The target is a helix-turn-helix transcriptional regulator from a Saprospiraceae bacterium.

Target sequence: MQDYNNLINQLKARKEELSLTQEQIADRMQTERVRVNELFSPKKTNMTVKTLLKLCKALNVTIQINPNSTKSSLT

Starting antibody Fv, numbered sequentially along each chain: VH: QVQLVQSGAEVKKPGSSVKVSCKASGGTFSNYTISWVRQAPGQGLEWMGGIFPGDGSTNYAQKFQGRVTITADESTSTAYMELSSLRSEDTAVYYCARPNGEYSVNQYDVWGKGTTVTVSS VL: QSVLTQPPSVSAAPGQKVTISCSGSSSNIGFYYVSWYQQLPGTAPKLLIYDDDDRPSGIPDRFSGSKSGTSATLGITGLQTGDEADYYCGTPQEGQRGAVVFGGGTKLTVL

Co-folded model of the target and the binder:
């Protein structure tokens, strides 16, 4: 749940960075605006990976998996 | 299984109008855009327009703007396409179609069988 | 003169492979997902490929889609006589949500 909300908040920030409306995102995704509104709603608690990737494409971002780093200590 | 059942063939005179129906069964009508695509004899597919029954919003191809009207009746789960001022070049098979996924409006997974409209004098 | 350009016809022998191209622009194929439709003689079109390269349930994997830049390709391997049909690419067009621009169609003949 917390990781999902963090992901959605990043996508919202990207939306604001691009100055896109929900209608413009709906056009890019070729879906109804009501569906885009649902994706950003606080009530939404999940989505399919396929839907997430379509949303990322509409926001011109990609998802990368970064391994957790093992810090080497100089101490 | 979702099906789209279209009204029967029509023979029309130039200058008249035709109204084709498209009844959805086996699914939720208001959640999916219904689109209309025509095909003249020996020709390709041509998108005409569509309607989202949930809010009644419509989009029309510029070629048909002013001649086409698309409506929906949620109580009967039926969409209608009316084409006015018919000409011989409007002779075609008229299809209704819709997607099967919630997050798509233009990837037509479900098609009606088509309605042949013949315009002759 | 479709905005999406397809060859008018292609042919190949049973068991062979064929590809069908679909050329567009940055305002359609270059941004939006491409779909492919098969139309057997006397029937309605059938969705064959969606989202550039995905197959609906029931479509065998000998049908494949790909895209590079503003060009899309439908691939068909292991050709069968039942594959004789017209094939259309389709994609949205910028500025017309819900619209589909169809290619002119390609007639596949299996010889």
């Amino acid at each position: 749940m917390q990781d999902y909300n963090n992901l959605i908040n990043q996508l919202k920030a990207r939306k604001e960075e691009l100055s896109l409306t929900q209608e413009q995102i709906a056009d890019r995704m070729q879906t109804e605006r009501v569906r885009v509104n649902e994706l950003f709603s606080p009530k939404k608690t999940n989505m399919t990976v396929k839907t997430l990737l379509k949303l990322c494409k509409a926001l011109n971002v990609t998802i990368q998996i970064n391994p957790n780093s093992t810090k080497s200590s100089l101490t | 299984q979702v099906q789209l059942v279209q009204s029967g063939a029509e023979v029309k005179k130039p200058g008249s109008s035709v109204k084709v129906s498209c009844k959805a069964s086996g699914g939720t009508f208001s959640n999916y855009t219904i689109s209309w695509v025509r095909q003249a004899p020996g020709q390709g597919l041509e998108w005409m327009g569509g309607i989202f029954p949930g809010d009644g919003s419509t989009n029309y191809a510029q070629k048909f703007q002013g001649r086409v009207t698309i409506t929906a009746d949620e109580s009967t789960s039926t969409a209608y396409m009316e084409l006015s001022s018919l000409r011989s070049e409007d002779t075609a098979v008229y299809y209704c179609a819709r997607p099967n996924g919630e997050y798509s409006v233009n990837q037509y997974d479900v098609w009606g069988k088509g309605t042949t409209v013949t315009v002759s004098s | 003169q479709s905005v999406l350009t397809q060859p008018p016809s292609v042919s190949a022998a049973p068991g062979q492979k064929v590809t069908i191209s679909c050329s567009g622009s940055s305002s359609n194929i270059g941004f939006y997902y491409v779909s492919w439709y098969q139309q057997l003689p006397g029937t309605a079109p059938k969705l064959l490929i969606y989202d550039d390269d995905d197959r609906p349930s029931g479509i065998p994997d000998r049908f494949s889609g790909s895209k590079s830049g503003t060009s899309a390709t439908l691939g068909i391997t292991g050709l069968q006589t039942g594959d004789e049909a017209d094939y259309y690419c389709g994609t949205p067009q910028e500025g017309q949500r819900g619209a589909v621009v169809f290619g002119g169609g390609t007639k596949l003949t299996v010889l």

Every structure and every effect on binding described here comes from computer prediction, and none has been measured.

What does light Asp54Asn do to the starting design? This aspartate sits in CDR-L2 and forms a salt bridge with the target's Lys50.

The change ranks worse, so the starting design remains the running best. Asn54 finds no lasting contact with the target, and a new backbone hydrogen bond from light Gly95 to target Asp27 does not make up the difference. Asparagine is nearly the same shape as aspartate, which suggests that the negative charge is what counts beside this lysine.

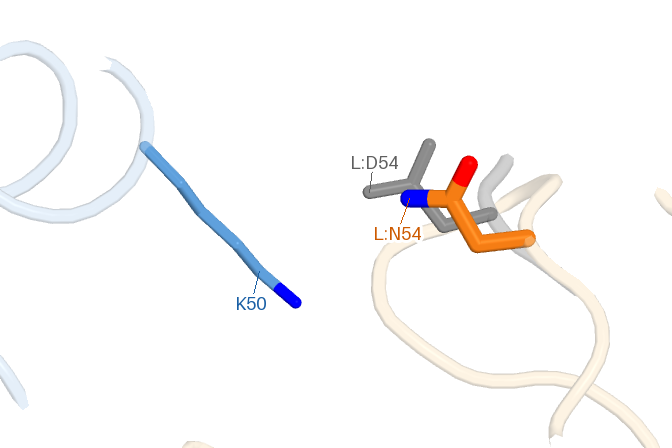
Light Asp54Asn near target Lys50, with the old side chain in gray, the new one in orange and the target in blue. Here and below, any dashes link polar atoms that lie close in one sampled model; the text counts only contacts that most of the models share.

How do light Asp51Thr, Gly95Arg and Arg97Ala fare together? Asp51, in CDR-L2, rests against target Lys50 and forms salt bridges with Lys50 and Lys54. In CDR-L3, Gly95 only grazes target Asp27. Arg97 pairs with target Glu23 and Glu32, lies against Ala26 and Asp27, and hydrogen bonds to the backbone of Thr31.

The combination is predicted to be severely damaging and is dropped. The variant has no reliable docked position from which to read new contacts. Removing charged partners from both a basic and an acidic patch of the target is a plausible cause, but the blame cannot be divided among the three changes.

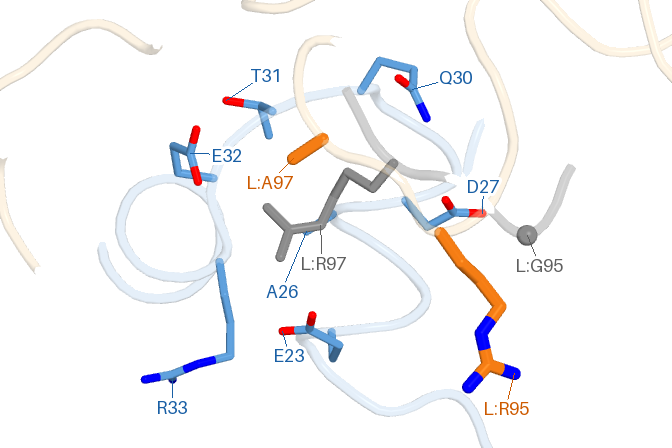
Light Arg97Ala and Gly95Arg, laid onto the earlier design's pose, with target residues including Glu23, Asp27 and Glu32.

What about heavy Ser104Thr and Asn106Ser alongside light Asp51Tyr? In CDR-H3, Ser104 brushes target Gln30 and Thr31, while Asn106 leans on Gln30 and hydrogen bonds to it. Light Asp51 is the partner of target Lys50 and Lys54.

This set ranks worse, and the starting design stays. Again the placement of the antibody is uncertain. Tyrosine cannot replace the charge of Asp51, and serine may be too short to reach Gln30, though neither effect is isolated here.

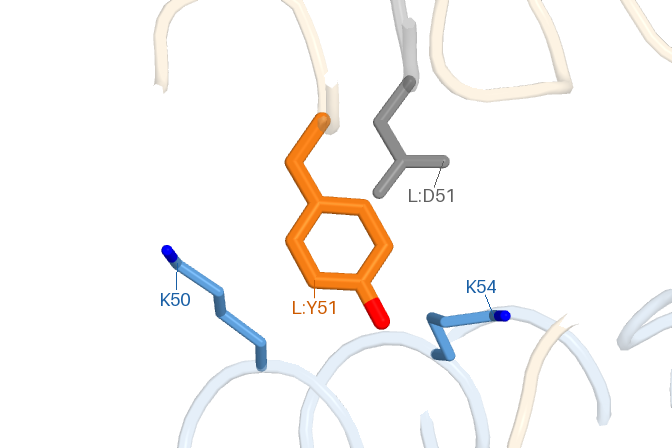
Light Asp51Tyr with target Lys50 and Lys54.

What happens with light Tyr33Asp? The tyrosine belongs to CDR-L1 and lies against Lys54 and Lys57 on a target helix.

The change is predicted to improve binding, and it becomes part of the running best. Asp33 forms a salt bridge with target Lys54. Elsewhere, heavy Tyr103 gains hydrogen bonds to target Glu38 and the backbone of Thr31, while light Tyr50 loses its hydrogen bond to target Lys50. This lysine-rich surface seems to prefer an opposite charge to an aromatic ring, although the adjustment in the heavy chain may also contribute.

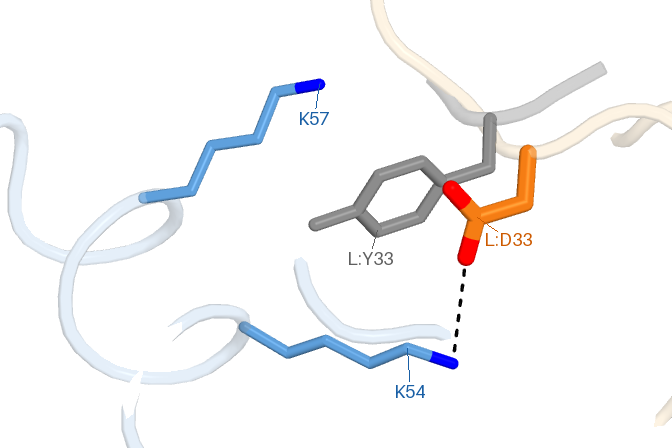
Light Tyr33Asp with target Lys54 and Lys57.

Where does heavy Tyr103Gly lead? This CDR-H3 tyrosine lies across target Arg35 and Leu39 and hydrogen bonds to Glu38, while its backbone bonds to target Thr31.

It is predicted to destabilize the complex greatly and is discarded. Gly103 keeps no consistent hold on the target, even through its backbone. Glycine removes the ring and makes the chain more flexible, so the loop may no longer settle against Thr31.

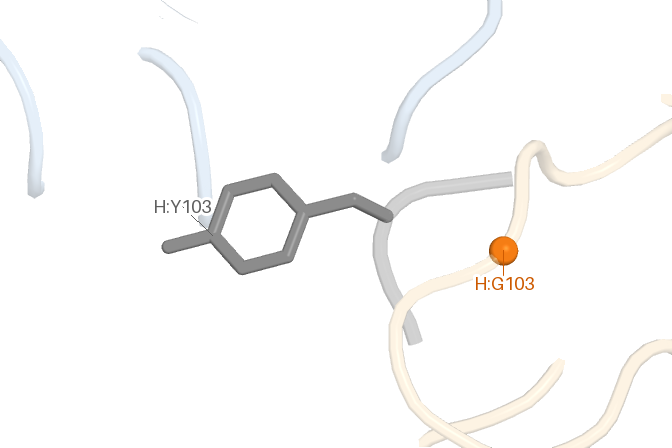
Heavy Tyr103Gly, with the old binder laid onto the new pose and no target residue close enough to draw.

And heavy Tyr103Gln? A flexible polar side chain takes the place of the same tyrosine, with its contacts to target Thr31, Arg35, Glu38 and Leu39.

The variant ranks worse, so the tyrosine stays. Gln103 makes no persistent contact, and neighboring heavy Glu102 loses its backbone hydrogen bond to target Arg35. Heavy Ser104 now rests on target Gln30, and the backbones of light Gly95 and Gln96 bond to target Asp27. The antibody appears to shift, gaining less than it gives up around position 103.

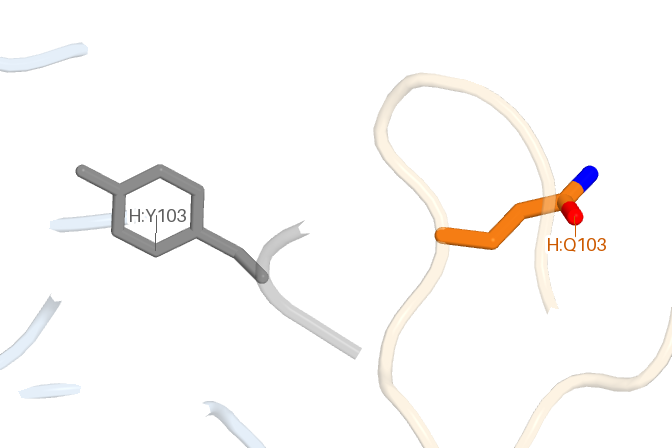
Heavy Tyr103Gln, with the old binder laid onto the new pose and no target residue within drawing range.

What is the effect of light Asp51Lys on its own? It reverses the charge of the residue that bridges target Lys50 and Lys54.

The change is predicted to impair binding sharply and is not kept. No dependable arrangement of the complex emerges. The likely reason is that attraction to the lysines turns into repulsion. Every variant so far that replaces Asp51 has ranked worse, and this one shows that a change here alone can be enough.

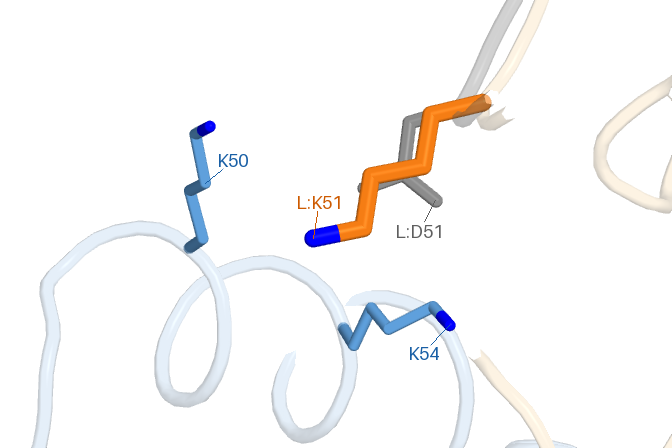
Light Asp51Lys with target Lys50 and Lys54.

How does light Gly98Arg play out? Having no side chain, this CDR-L3 glycine meets the target through a backbone hydrogen bond to Gln30.

The change is predicted to be advantageous and joins light Asp33 in the running best. Arg98 keeps the backbone bond and adds a salt bridge to target Glu32, although light Arg97 loses its hydrogen bond to the backbone of target Thr31. The gain probably comes from bringing a long, positive side chain within reach of an acidic loop residue.

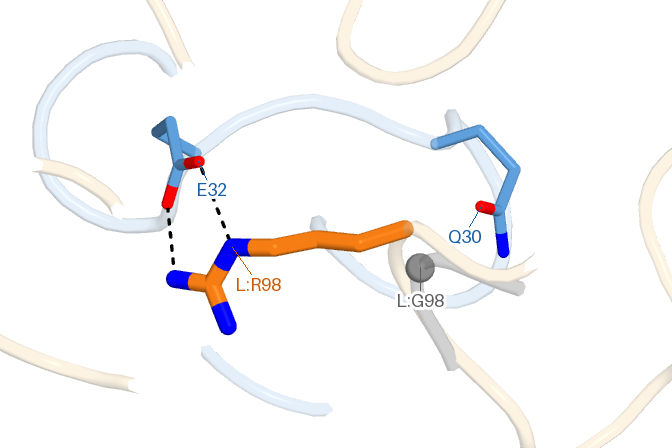
Light Gly98Arg with target Gln30 and Glu32.

What does heavy Val105Thr bring? This CDR-H3 valine nestles against the target loop of Gln30, Thr31 and Glu32, and shares a backbone-to-backbone hydrogen bond with Gln30.

The change is predicted to be tolerated, with no clear gain, so the running best is unchanged. Threonine has much the same branched shape and preserves those contacts while adding hydrogen bonds to Gln30. However, heavy Asn106 loses its own bond to Gln30, and light Arg97 trades a salt bridge with target Asp27 for one with Glu32. The gains and losses seem to cancel.

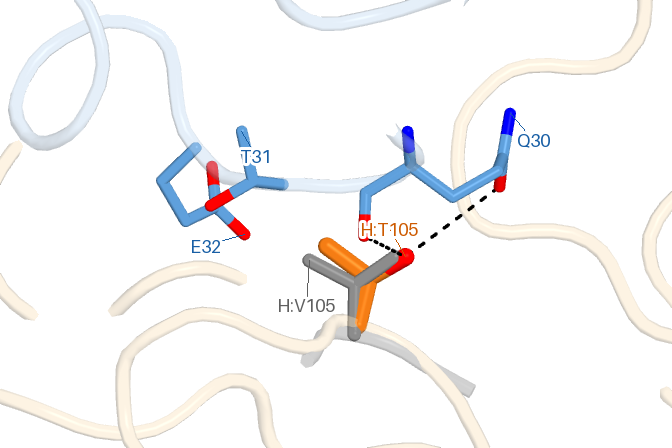
Heavy Val105Thr with target Gln30, Thr31 and Glu32.

Does heavy Asn100His make a difference? The asparagine lies in CDR-H3 but has no regular contact with the target.

The variant ranks about the same and is not carried forward. His100 does not engage the target either, which probably explains why the swap matters so little.

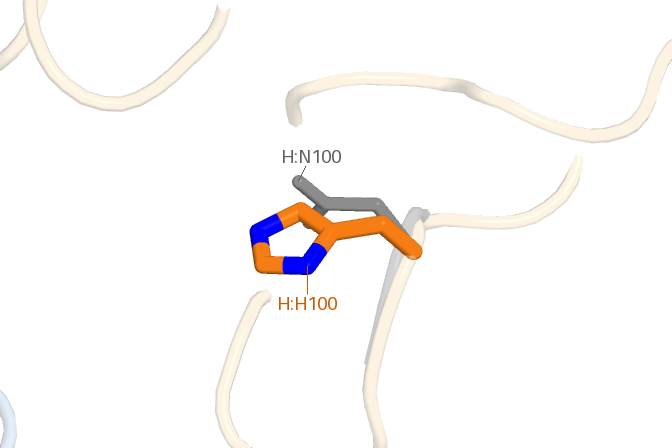
Heavy Asn100His, with no target residue near enough to draw.

What comes of combining heavy Phe52Lys, heavy Asn106Trp and light Tyr32Lys? Phe52, in CDR-H2, covers target Glu32 and Val34, and Asn106 hydrogen bonds to target Gln30. Tyr32, in CDR-L1, lies against target Arg28 and Gln30 and bonds to the backbone of Asp27.

This round ranks far worse and is set aside. The complex cannot be placed with confidence, so any explanation is tentative. Two aromatic surfaces disappear, a lysine arrives beside the positive Arg28, and a bulky tryptophan may crowd Gln30. Any or all of these could be responsible.

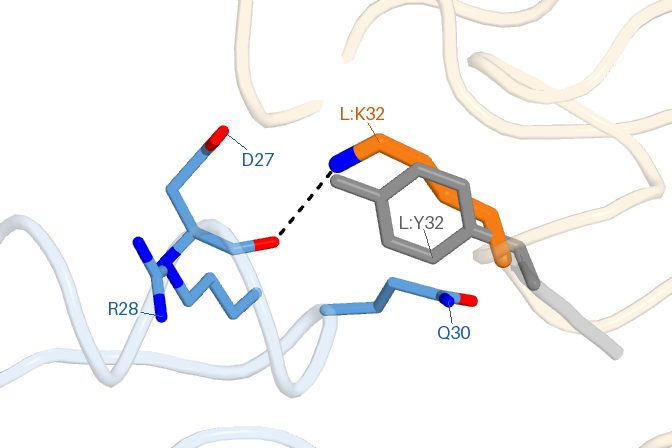
Light Tyr32Lys with target Asp27, Arg28 and Gln30.

How do heavy Ser104Tyr, heavy Val105Thr and light Pro92Gly work as a set? All three positions are near target Gln30. Ser104 just skims it, Val105 holds its backbone and lies along Gln30 to Glu32, and Pro92 presses against it from CDR-L3.

The set is predicted to stabilize the complex, and all three changes enter the running best. Tyr104 makes glancing contact with target Gln30, Thr31, Lys50 and Lys54. Thr105 keeps the valine's contacts and adds a hydrogen bond to the Gln30 backbone, while Gly92 hardly reaches the target.

Nearby, heavy Glu102 gains a salt bridge with target Arg35, and light Arg97 recovers its bond to the Thr31 backbone. In exchange, light Tyr32 and Arg97 lose polar links to target Asp27, and heavy Tyr103 leaves target Thr51. Since Val105Thr alone was neutral, the benefit presumably depends on one or both of the other changes, perhaps by letting the loops settle differently.

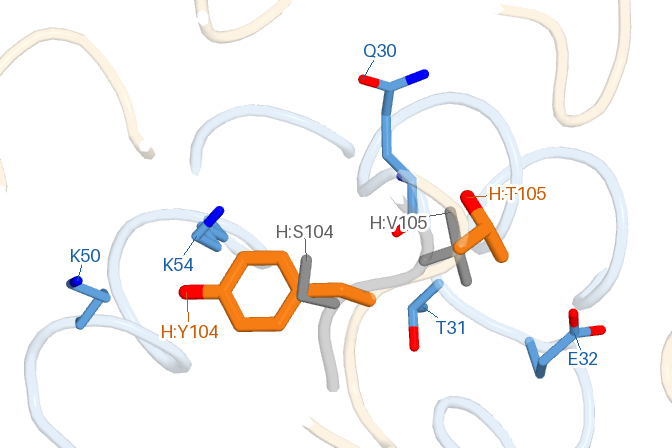
Heavy Val105Thr and Ser104Tyr with target Gln30, Thr31, Glu32, Lys50 and Lys54.

In this new setting, what does heavy Tyr103Lys do? The tyrosine still lies on target Arg35 and Leu39, with hydrogen bonds to Glu38 and, through its backbone, Thr31.

The change is predicted to be tolerated, though it does not displace the running best. Lys103 loses the side-chain contacts but retains the backbone bond to Thr31, which both glycine and glutamine lost. That bond may matter more than the ring. The earlier changes were made in a different design, however, so the surrounding loop may also have become more forgiving.

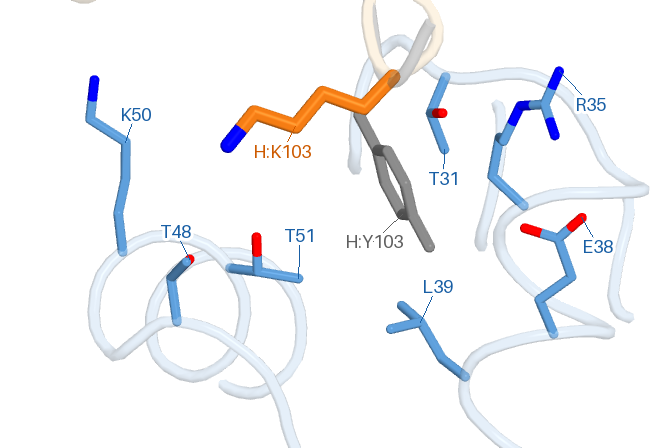
Heavy Tyr103Lys with target residues including Thr31, Arg35, Glu38 and Leu39.

What follows from heavy Thr105Ala? The threonine rests on target Gln30, Thr31 and Glu32, and bonds to the Gln30 backbone through both its side chain and its own backbone.

The variant ranks about level, and Thr105 stays. Alanine keeps the backbone-to-backbone bond and still touches Thr31. Among other shifts, heavy Glu102 loses its salt bridge with target Arg35, while light Gly95 gains a backbone bond to target Asp27. Valine, threonine and alanine all preserve the backbone pairing with Gln30, so that is probably the main job of this position.

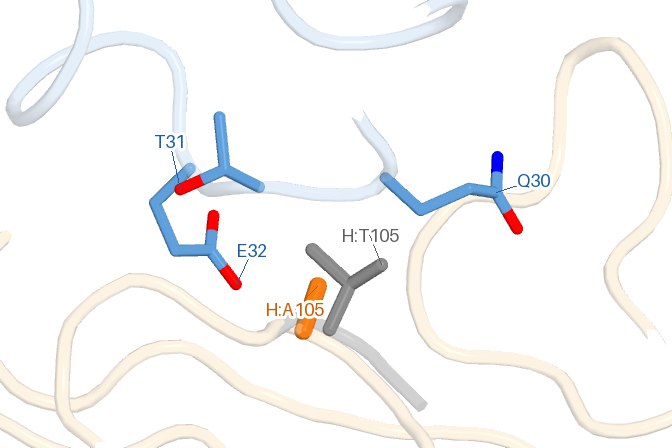
Heavy Thr105Ala with target Gln30, Thr31 and Glu32.

How does heavy Tyr103Asn compare? A short amide replaces the ring that touches target Arg35, Glu38 and Leu39, at the position whose backbone bonds to Thr31.

The predicted effect on binding is neutral, and the tyrosine is retained. Like lysine, asparagine keeps only the backbone bond to Thr31. Two quite different side chains giving the same result supports the idea that, in this design, the placement of the backbone matters most.

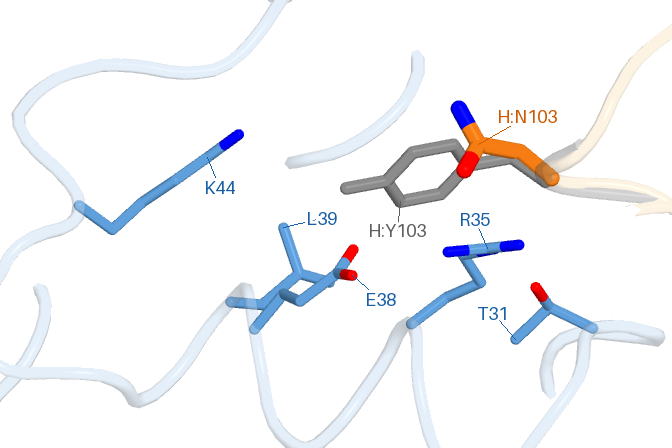
Heavy Tyr103Asn with target Thr31, Arg35, Glu38, Leu39 and Lys44.

The best design overall carries light Tyr33Asp, Pro92Gly and Gly98Arg together with heavy Ser104Tyr and Val105Thr. It ranks far better than the start, and its interface is predicted with confidence.

Final design: VH: QVQLVQSGAEVKKPGSSVKVSCKASGGTFSNYTISWVRQAPGQGLEWMGGIFPGDGSTNYAQKFQGRVTITADESTSTAYMELSSLRSEDTAVYYCARPNGEYYTNQYDVWGKGTTVTVSS VL: QSVLTQPPSVSAAPGQKVTISCSGSSSNIGFYDVSWYQQLPGTAPKLLIYDDDDRPSGIPDRFSGSKSGTSATLGITGLQTGDEADYYCGTGQEGQRRAVVFGGGTKLTVL

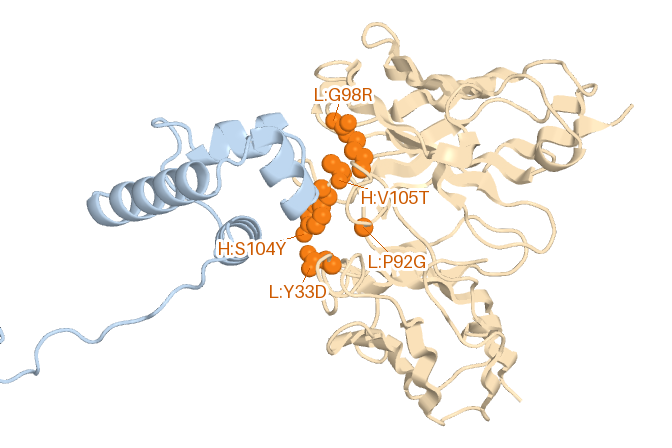
The whole final complex, with the target in pale blue, the binder in pale orange and the side chains that differ from the start as orange spheres.

For this target, the predictions favor a binder that matches two oppositely charged patches. Target Lys50 and Lys54 call for acidic side chains, supplied by light Asp33, Asp51 and Asp54. Target Glu23 and Glu32 suit long basic ones, with light Arg97 reaching both and light Arg98 reaching Glu32.

The predictions also favor a CDR-H3 whose backbone grips the target loop, with heavy 103 bonded to Thr31 and heavy 105 to Gln30. Position 105 accepts a small or branched side chain. Position 103 accepts tyrosine, lysine or asparagine in the final design, where heavy Glu102 also pairs with target Arg35. Heavy Phe52 and light Tyr32 provide aromatic cover over target Val34 and Arg28 respectively and are sensible to keep, as is heavy Asn106 at Gln30, though these and light Arg97 were only changed in groups.

The things to avoid are neutralizing or reversing the acidic residues that face the lysines, and any change at heavy 103 that pulls its backbone off Thr31, as glycine and glutamine did in an earlier design.